# Fitting a nanobody to a bacterial stress responsive A/B barrel domain

How can a binder complement a surface where hydrophobic side chains lie among amides and positive charges? This is the problem posed by a largely helical site on a bacterial stress responsive A/B barrel domain. Covering hydrocarbon is generally favorable, but polar groups taken out of water need new partners.

Target sequence: MIKHIVMWKIKDFAEGNSKEQNCNKIKNELEALKSKIPCIKSIEVGINFSEDKAAYDLVLYSEFEDENALNEYQNHEEHLKVAKYIGLVREDRIIADYKL

Starting nanobody sequence: ELQLVESGGGLVQAGGSLTVSCAASGFTLGIYIMGWSRQAPGKERELVAAIDFDGFISYADTVKGRFTISRDNAKNTLYLQMNSLKPEDTAMYYCAAALPDSSASDIREYDYWGQGTQVTVSG

Predicted complex (target, then binder):
């Protein structure tokens, strides 16, 4: 069992959208992958509410059976479409992958 | 399985030119962020060039104007043309790939790496 966690800082304005609009768009599109990509065991995207300067804007909290499932997800056509949009609107990205 | 294999390294005189290449297998190179990094003896690995999925290119200041990154999506191959080579360019050169939501300029965001090809600049 693998937990896949990604956090992003999102630009204040990008692709004709505010940060809030882009955070909601990314949340909706990532969570919709659950029905499109069978190897996702669980997926949740959280939008930060904290004013702490250390806080990131978005967090992906997802789970996969194994490394092969995680790799299948990451390279899946539907995921790559969302990842390209994120790449256009994000400022920063950090990641943690760990085994349960 | 994603694999990156570099080739074309060798010995070259200062002022000379060399092209290194990176063959990708197990993925379509053109939808990832691709980069070249280098590591000289006793130094940290540094990004020298990157190209993203939209074709935007960036270079480290130390190589700008001398190095050219390019890709051939039909051959699934990344290239680094190095001109006006200096002894300081001596390093192991690594091909790298990152997911599209990564930063092209942040070496920590590159998840897939080759084994490297040695470039040695004499003089």
């Amino acid at each position: 069992m693998i937990k896949h966690i990604v956090m992003w800082k999102i630009k204040d304005f990008a692709e004709g959208n505010s940060k809030e609009q882009n955070c909601n768009k990314i949340k909706n599109e990532l969570e919709a992958l659950k029905s499109k990509i069978p190897c996702i065991k669980s997926i949740e995207v959280g939008i930060n509410f904290s004013e702490d300067k250390a806080a990131y804007d978005l967090v992906l909290y997802s789970e996969f059976e194994d490394e092969n499932a995680l790799n299948e997800y990451q390279n899946h056509e539907e995921h790559l479409k969302v990842a390209k949009y994120i790449g256009l609107v994000r400022e920063d990205r950090i990641i943690a992958d760990y085994k349960l | 399985e994603l694999q990156l294999v570099e080739s074309g390294g060798g010995l070259v005189q200062a002022g000379g030119s060399l092209t290194v290449s990176c063959a990708a297998s197990g993925f379509t190179l053109g939808i990832y962020i691709m980069g070249w990094s280098r590591q000289a003896p006793g130094k940290e690995r540094e990004l020298v060039a990157a190209i993203d999925f939209d074709g935007f290119i960036s270079y480290a200041d130390t190589v700008k104007g001398r190095f050219t990154i390019s890709r051939d999506n039909a051959k699934n191959t990344l290239y680094l043309q190095m001109n006006s080579l200096k002894p300081e360019d001596t390093a192991m050169y690594y091909c790298a790939a990152a997911l599209p939501d990564s930063s092209a300029s942040d070496i920590r965001e590159y998840d897939y790496w080759g084994q490297g090809t040695q470039v040695t600049v004499s003089g």

All structures here are predicted, and each outcome is computed from the modelled interface rather than measured. Numbering is sequential along each chain and follows no antibody scheme. Each trial makes substitutions in the incumbent, the best binder so far.

## Trial 1

How does the starting design respond to F53R/D101N, in CDR2 and CDR3?

Result: It ranks worse. Binder F53 originally rests against target K84, while binder D101 forms a salt bridge with target R93 and hydrogen-bonds to W8. The variant cannot be placed reliably, but both substitutions make the binder more positive beside basic residues, a plausible cost.

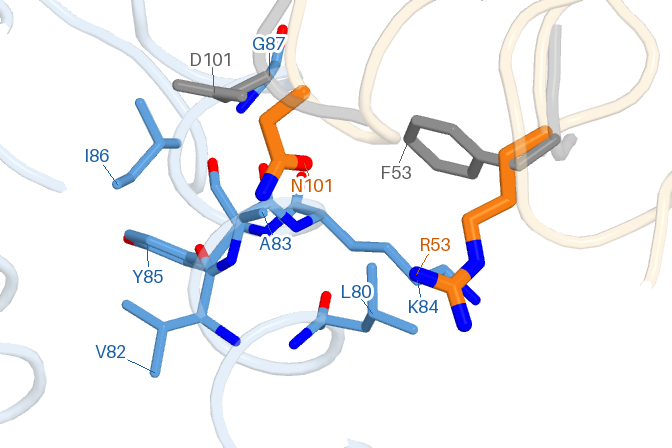
F53R/D101N laid onto the earlier pose, with old side chains gray, new ones orange and target residues, including A83, K84 and I86, blue. The close-ups each come from a single predicted structure, whose polar contacts are dashed; the discussion ignores those that don't recur across predictions.

## Trial 2

What does D101N/S103G, entirely within CDR3, do?

Result: Predicted binding is weaker. Binder S103 only grazes target R90 beforehand, and the new contacts are uncertain. Asparagine keeps roughly the shape of aspartate without its charge, so losing the salt bridge to target R93 is a possible cause shared with trial 1.

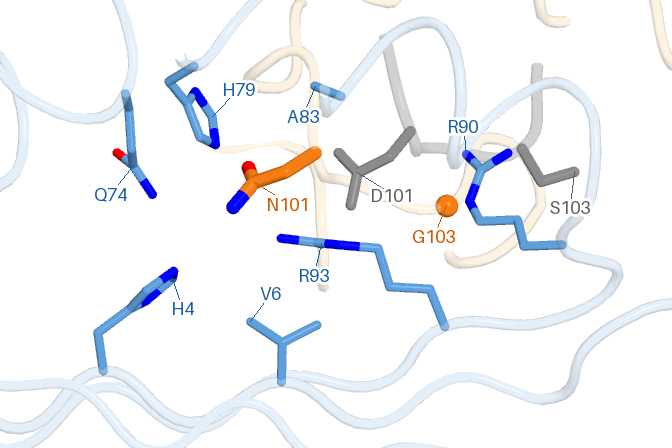
D101N/S103G with target residues including A83, R90 and R93.

## Trial 3

Where does the CDR3 pair L99P/S102G rank?

Result: It ranks worse than the incumbent. There, binder L99 lies against target Q74, and binder S102 hydrogen-bonds to target R93. No dependable arrangement emerges for the variant. Proline restricts the backbone, while glycine loosens it and removes a hydroxyl, so either might disturb the loop.

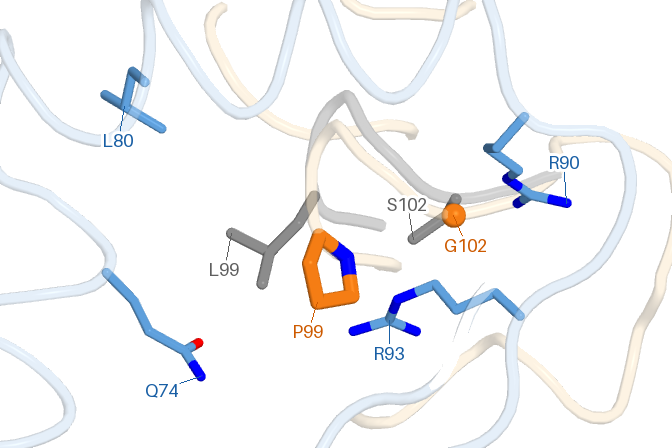
L99P/S102G with target Q74, L80, R90 and R93.

## Trial 4

What follows from D54E/P100Y, a longer acid in CDR2 and an aromatic ring in CDR3?

Result: The variant is expected to be a weaker binder. Binder D54 hardly reaches target L88, whereas binder P100 nestles against target L80, A83 and K84. Tyrosine may fit poorly where the compact proline sits, though the variant's geometry is too uncertain to confirm this.

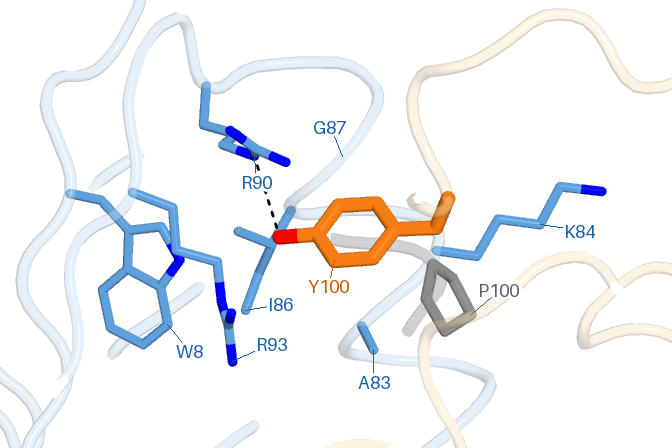
P100Y with target residues including A83, K84 and I86.

## Trial 5

How does I31D/L99T fare, making one position in CDR1 and one in CDR3 more polar?

Result: Predicted binding is stronger, and the variant becomes the incumbent. Binder I31 touches target L80; aspartate keeps that contact and adds packing and a salt bridge with target K84. At binder position 99, threonine trades contact with target Q74 for a hydrogen bond to R93. Binder G26 also gains a backbone hydrogen bond to target N75. The new charge pair is an attractive explanation, but its share cannot be separated out.

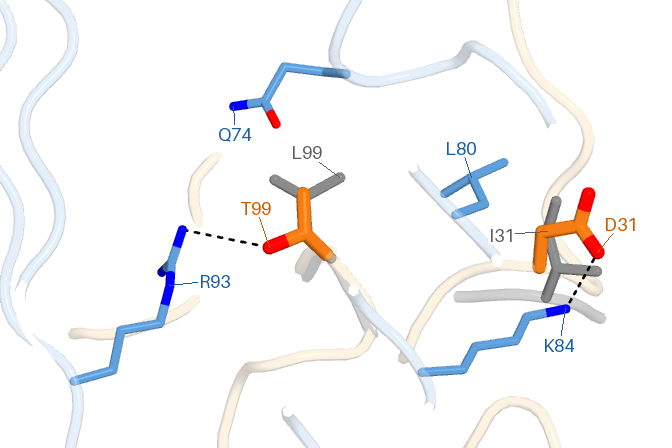
I31D/L99T with target Q74, L80, K84 and R93.

## Trial 6

What happens with F56R/T99L, which puts arginine in CDR2 and returns leucine to CDR3?

Result: The variant ranks better, so the incumbent now carries I31D/F56R. Binder F56 has no lasting target contact, and arginine merely brushes target L88. Binder L99 regains target Q74 in place of threonine's bond to R93. The hydrogen bonds from binder G26 to target N75 and binder S102 to target R93 disappear, as does a close approach between binder E109 and target D92. Relief of that like-charge repulsion may help, but the contacts give no clear explanation.

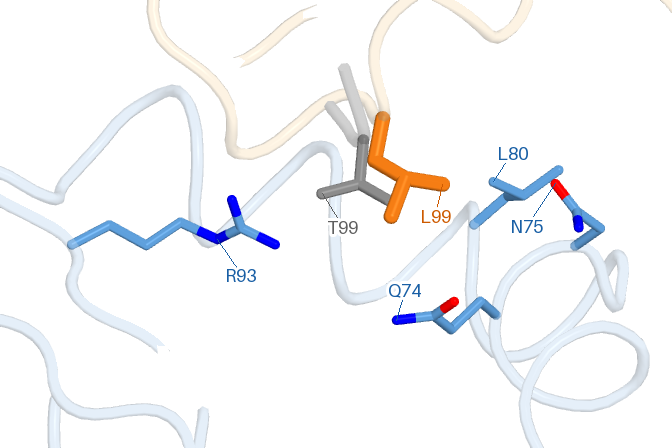
T99L with target Q74, N75, L80 and R93.

## Trial 7

What is the effect of D31Y/Y32R, at neighboring CDR1 positions?

Result: Predicted binding is far weaker. In the incumbent, binder D31 pairs with target K84, and binder Y32 hydrogen-bonds to target N75 while leaning on L80. The variant has no trustworthy placement. Removing an acid and adding a base near a target lysine may be unfavorable.

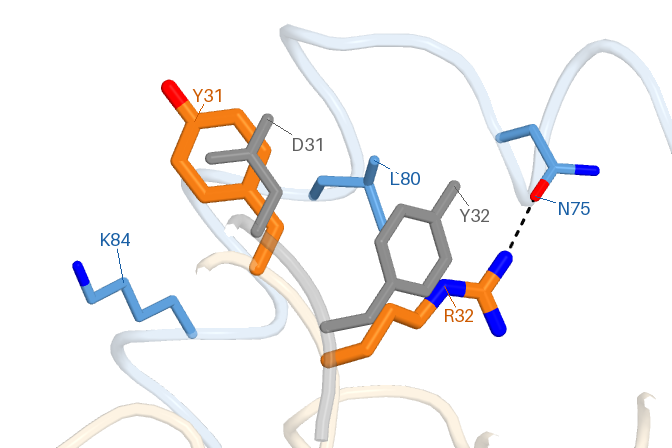
D31Y/Y32R with target N75, L80 and K84.

## Trial 8

How does P100T/D101F in CDR3 compare with the incumbent?

Result: It ranks far worse, and its contacts are unresolved. Threonine replaces the proline ring that meets target L80, A83 and K84. Phenylalanine cannot reproduce the hydrogen bond from binder D101 to target W8 or its salt bridge with R93, so packing and polar pairing probably suffer together.

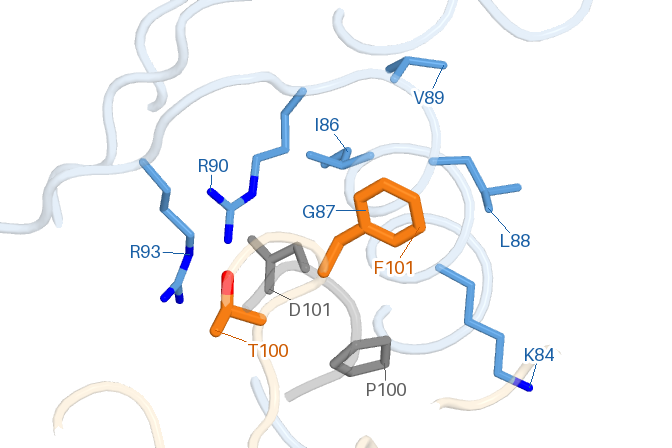
P100T/D101F laid onto the earlier pose, with target residues including K84, I86, R90 and R93.

## Trial 9

What if the same CDR3 positions receive P100Y/D101N?

Result: A much weaker binder is expected. The substitutions remove both the proline lying against target A83 and the charge facing target R93, and the model settles on no convincing complex. Each has appeared in a lower-ranked pair before, though never alone.

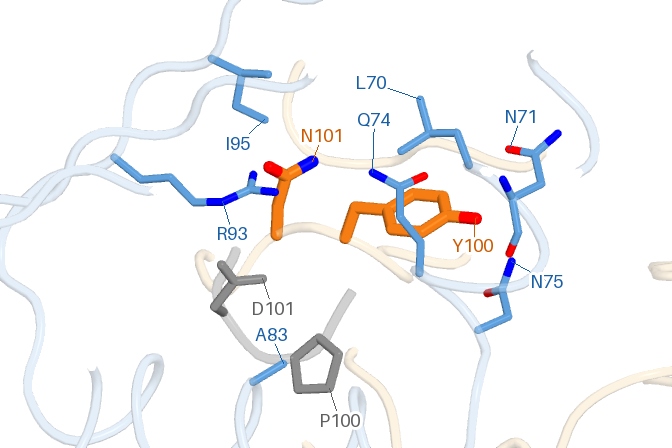
P100Y/D101N laid onto the earlier pose, with target residues including Q74, A83 and R93.

## Trial 10

What comes of S103G/Y112K, further along CDR3?

Result: This variant ranks better, and both substitutions join the incumbent. Binder G103 skims target R90, just as serine does. Binder Y112 hydrogen-bonds to target N75, which lysine scarcely reaches, and binder S102 loses a backbone hydrogen bond to target R90. These losses do not explain the gain. Glycine might let the loop relax, but that is conjecture.

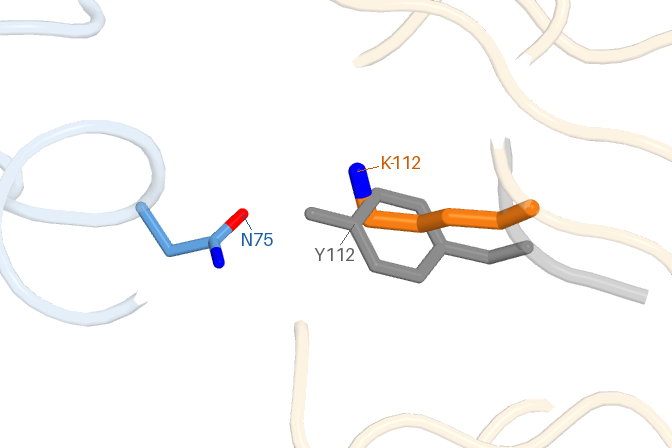
Y112K with target N75.

## Trial 11

How does Y32T/P100L, spanning CDR1 and CDR3, affect predicted binding?

Result: It is predicted to be far weaker. Binder Y32 and P100 both cover target L80 in the incumbent, and the tyrosine also bonds to target N75. No reliable new contacts are available. Threonine may be too short to replace tyrosine, and leucine lacks proline's backbone constraint.

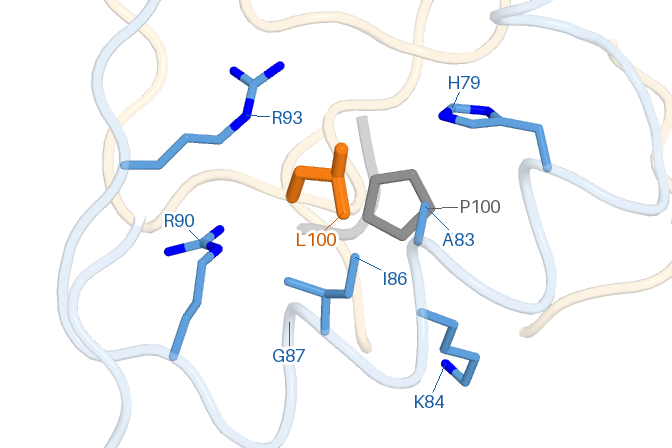
P100L with target residues including H79, A83 and K84.

## Trial 12

Where does D31V/F53Q, in CDR1 and CDR2, place the design?

Result: It ranks worse. Binder V31 loses aspartate's salt bridge with target K84 and only grazes L80. Binder Q53 still meets target K84 but gives up phenylalanine's contact with L88. Binder D54 now pairs with the target lysine, apparently without making up for the losses.

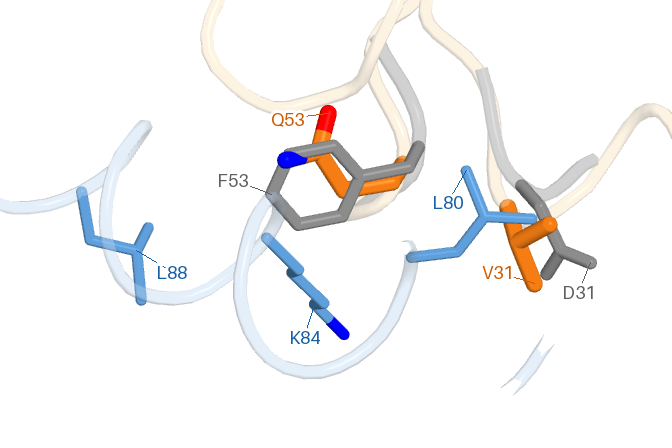
D31V/F53Q with target L80, K84 and L88.

## Trial 13

What does D101E/K112N do, lengthening an acid and removing a positive charge in CDR3?

Result: The variant is expected to be a weaker binder. Binder E101 retains the salt bridge with target R93, the backbone hydrogen bond to R90 and the surrounding packing, but loses the hydrogen bond to target W8. Binder N112 gives up lysine's marginal contact with target N75. The lost bond suggests that reach matters alongside charge at position 101.

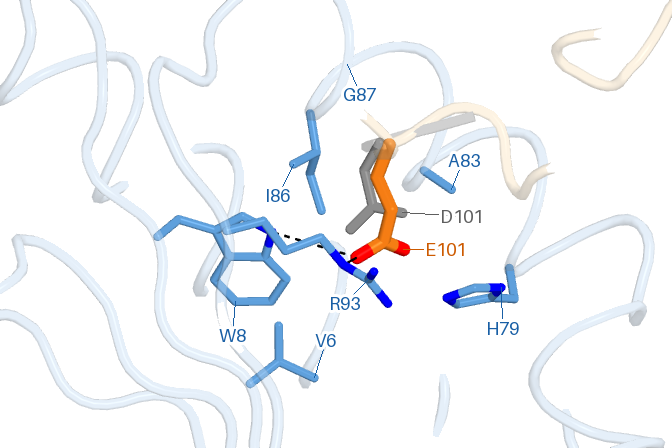
D101E with target residues including W8, A83, I86 and R93.

## Trial 14

How does Y32R/K112L, in CDR1 and CDR3, rank?

Result: It ranks about the same, and the incumbent stays. Binder R32 preserves a hydrogen bond to target N75 but not tyrosine's packing against L80, while binder L112 makes no persistent contact. Binder E109 loses its salt bridge with target R93 and approaches the like-charged D92. Arginine is thus tolerated at position 32 here, which casts suspicion on D31Y in trial 7, although the backgrounds differ.

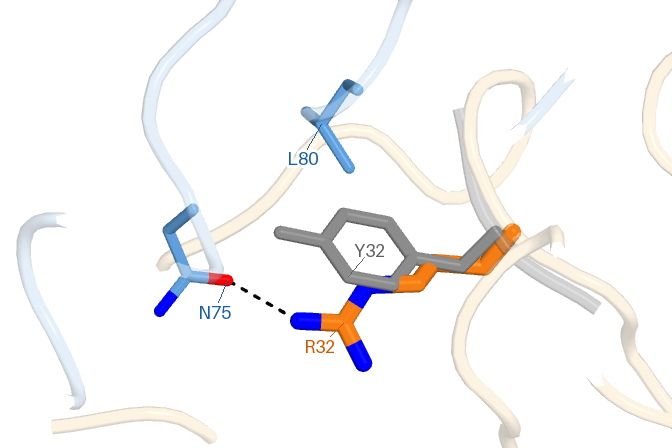
Y32R with target N75 and L80.

## Trial 15

What happens when D31I/S102T restores the original CDR1 isoleucine and adds a methyl group in CDR3?

Result: Predicted binding is much weaker. Binder I31 rests on target L80, and aspartate's salt bridge with K84 is gone. Binder T102 turns serine's faint contacts into packing on target R93 and a backbone hydrogen bond to R90, and binder K112 gains a bond to target N75. A large drop despite these additions points toward the lost charge pair, though threonine may carry its own cost.

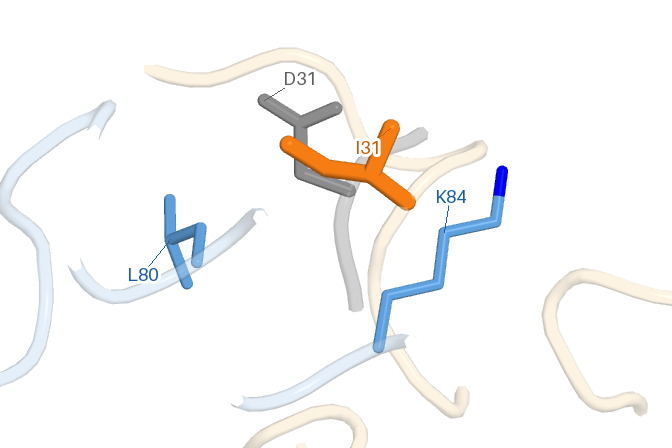
D31I with target L80 and K84.

## Trial 16

What is the outcome of Y32S/G103D, a smaller side chain in CDR1 and an acid in CDR3?

Result: The variant ranks far worse. Binder S32 keeps neither of tyrosine's contacts with target N75 and L80, presumably because its hydroxyl cannot reach as far. Binder D103, like glycine, only brushes target R90, so its charge earns no salt bridge.

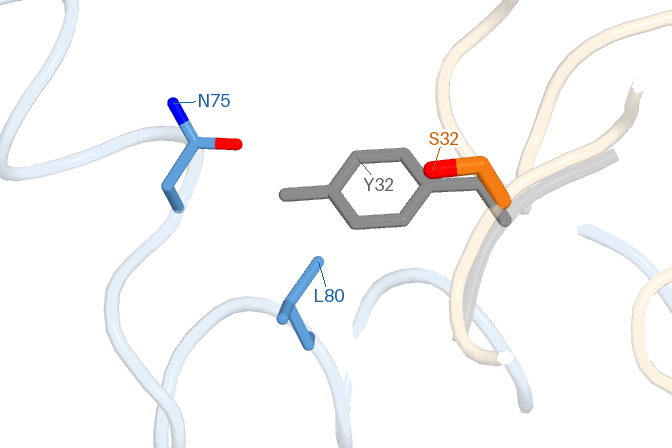
Y32S with target N75 and L80.

## Trial 17

How does D31N/P100E fare, moving a negative charge from CDR1 to CDR3?

Result: It is expected to be a far weaker binder, and its position on the target is uncertain. Asparagine cannot form aspartate's salt bridge with target K84. Glutamate puts a charge where proline meets the nonpolar target residues L80 and A83, probably a poor match despite the nearby lysine.

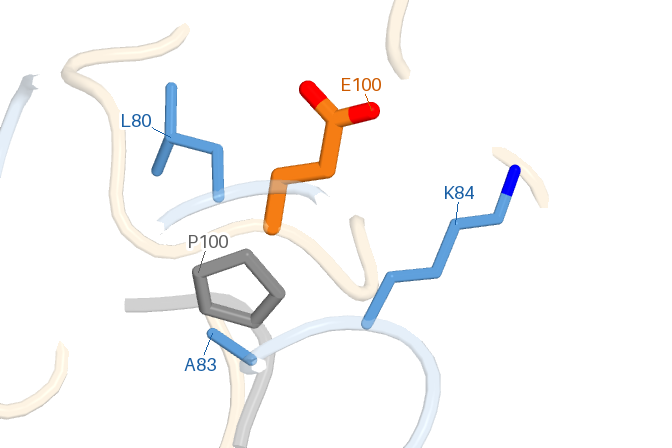
P100E with target L80, A83 and K84.

## Trial 18

What does D31L/R56K, in CDR1 and CDR2, change?

Result: Predicted binding is weaker. Binder L31 settles against target L80 instead of pairing with K84, which turns to binder D54. Binder K56 lacks arginine's light touch on target L88, and binder F53 loses its packing there too. As with valine and isoleucine, hydrocarbon at position 31 seems a poor exchange for the acid.

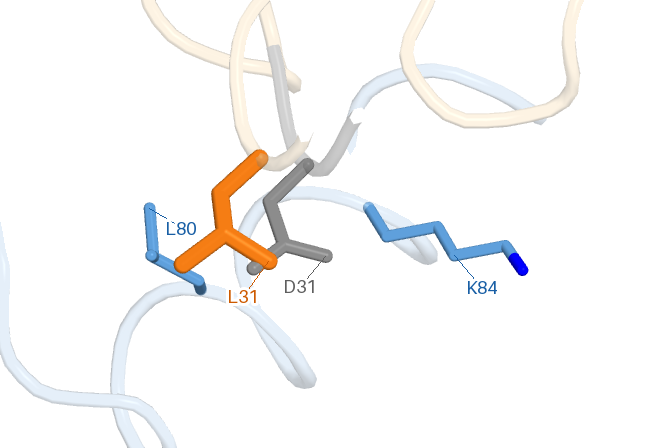
D31L with target L80 and K84.

## Trial 19

How does L99F/D101R, which enlarges two CDR3 side chains, compare?

Result: It ranks far worse and yields no credible bound arrangement. Phenylalanine adds bulk where leucine meets target Q74. Arginine reverses the charge that faces target R93, so repulsion and crowding are reasonable suspects.

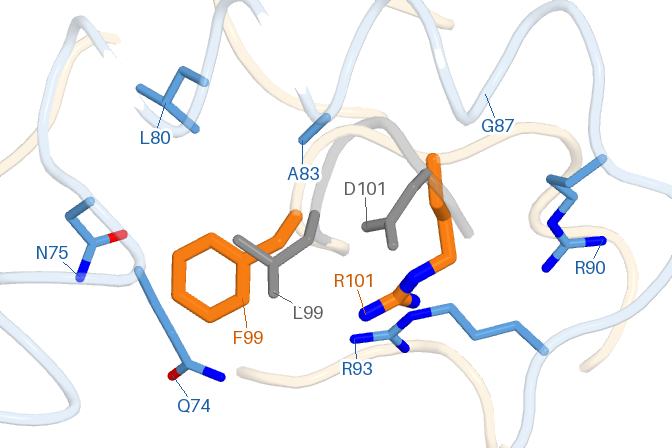
L99F/D101R laid onto the earlier pose, with target residues including Q74, A83, R90 and R93.

## What this target wants from a binder

The best design comes from trial 10 and carries I31D/F56R/S103G/Y112K. It ranks far better than the start, and its interface is predicted with moderate confidence.

Final sequence: ELQLVESGGGLVQAGGSLTVSCAASGFTLGDYIMGWSRQAPGKERELVAAIDFDGRISYADTVKGRFTISRDNAKNTLYLQMNSLKPEDTAMYYCAAALPDSGASDIREYDKWGQGTQVTVSG

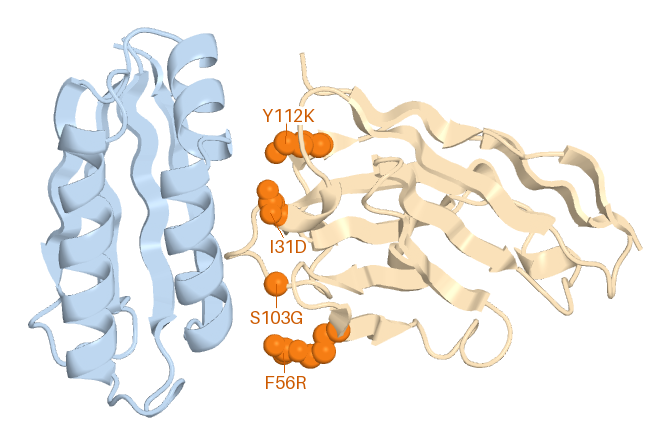
The final complex, with the target pale blue, the binder pale orange and side chains that differ from the start as orange spheres.

The predictions favor well-placed acids facing the target's basic residues. Binder D31 pairs with target K84, binder D101 with target R93, and binder E109, which is never varied, with target R90 and R93. At position 101, aspartate also hydrogen-bonds to target W8, a contact that glutamate misses.

Alongside these charges, the models favor a compact proline at binder position 100, against target L80, A83 and K84. Binder F53 adds nonpolar packing on target K84 and L88, and binder L99 on target Q74. Binder position 32 appears to need a long side chain able to hydrogen-bond to target N75: tyrosine serves, as does arginine in one setting. Binder R56, G103 and K112 belong to better-ranked pairs but make little contact, leaving their roles unclear.

Because every trial combines substitutions, these preferences are inferences. The predictions argue against removing the acid at binder position 31, shortening residue 32, replacing P100, or neutralizing, lengthening or reversing the charge of D101.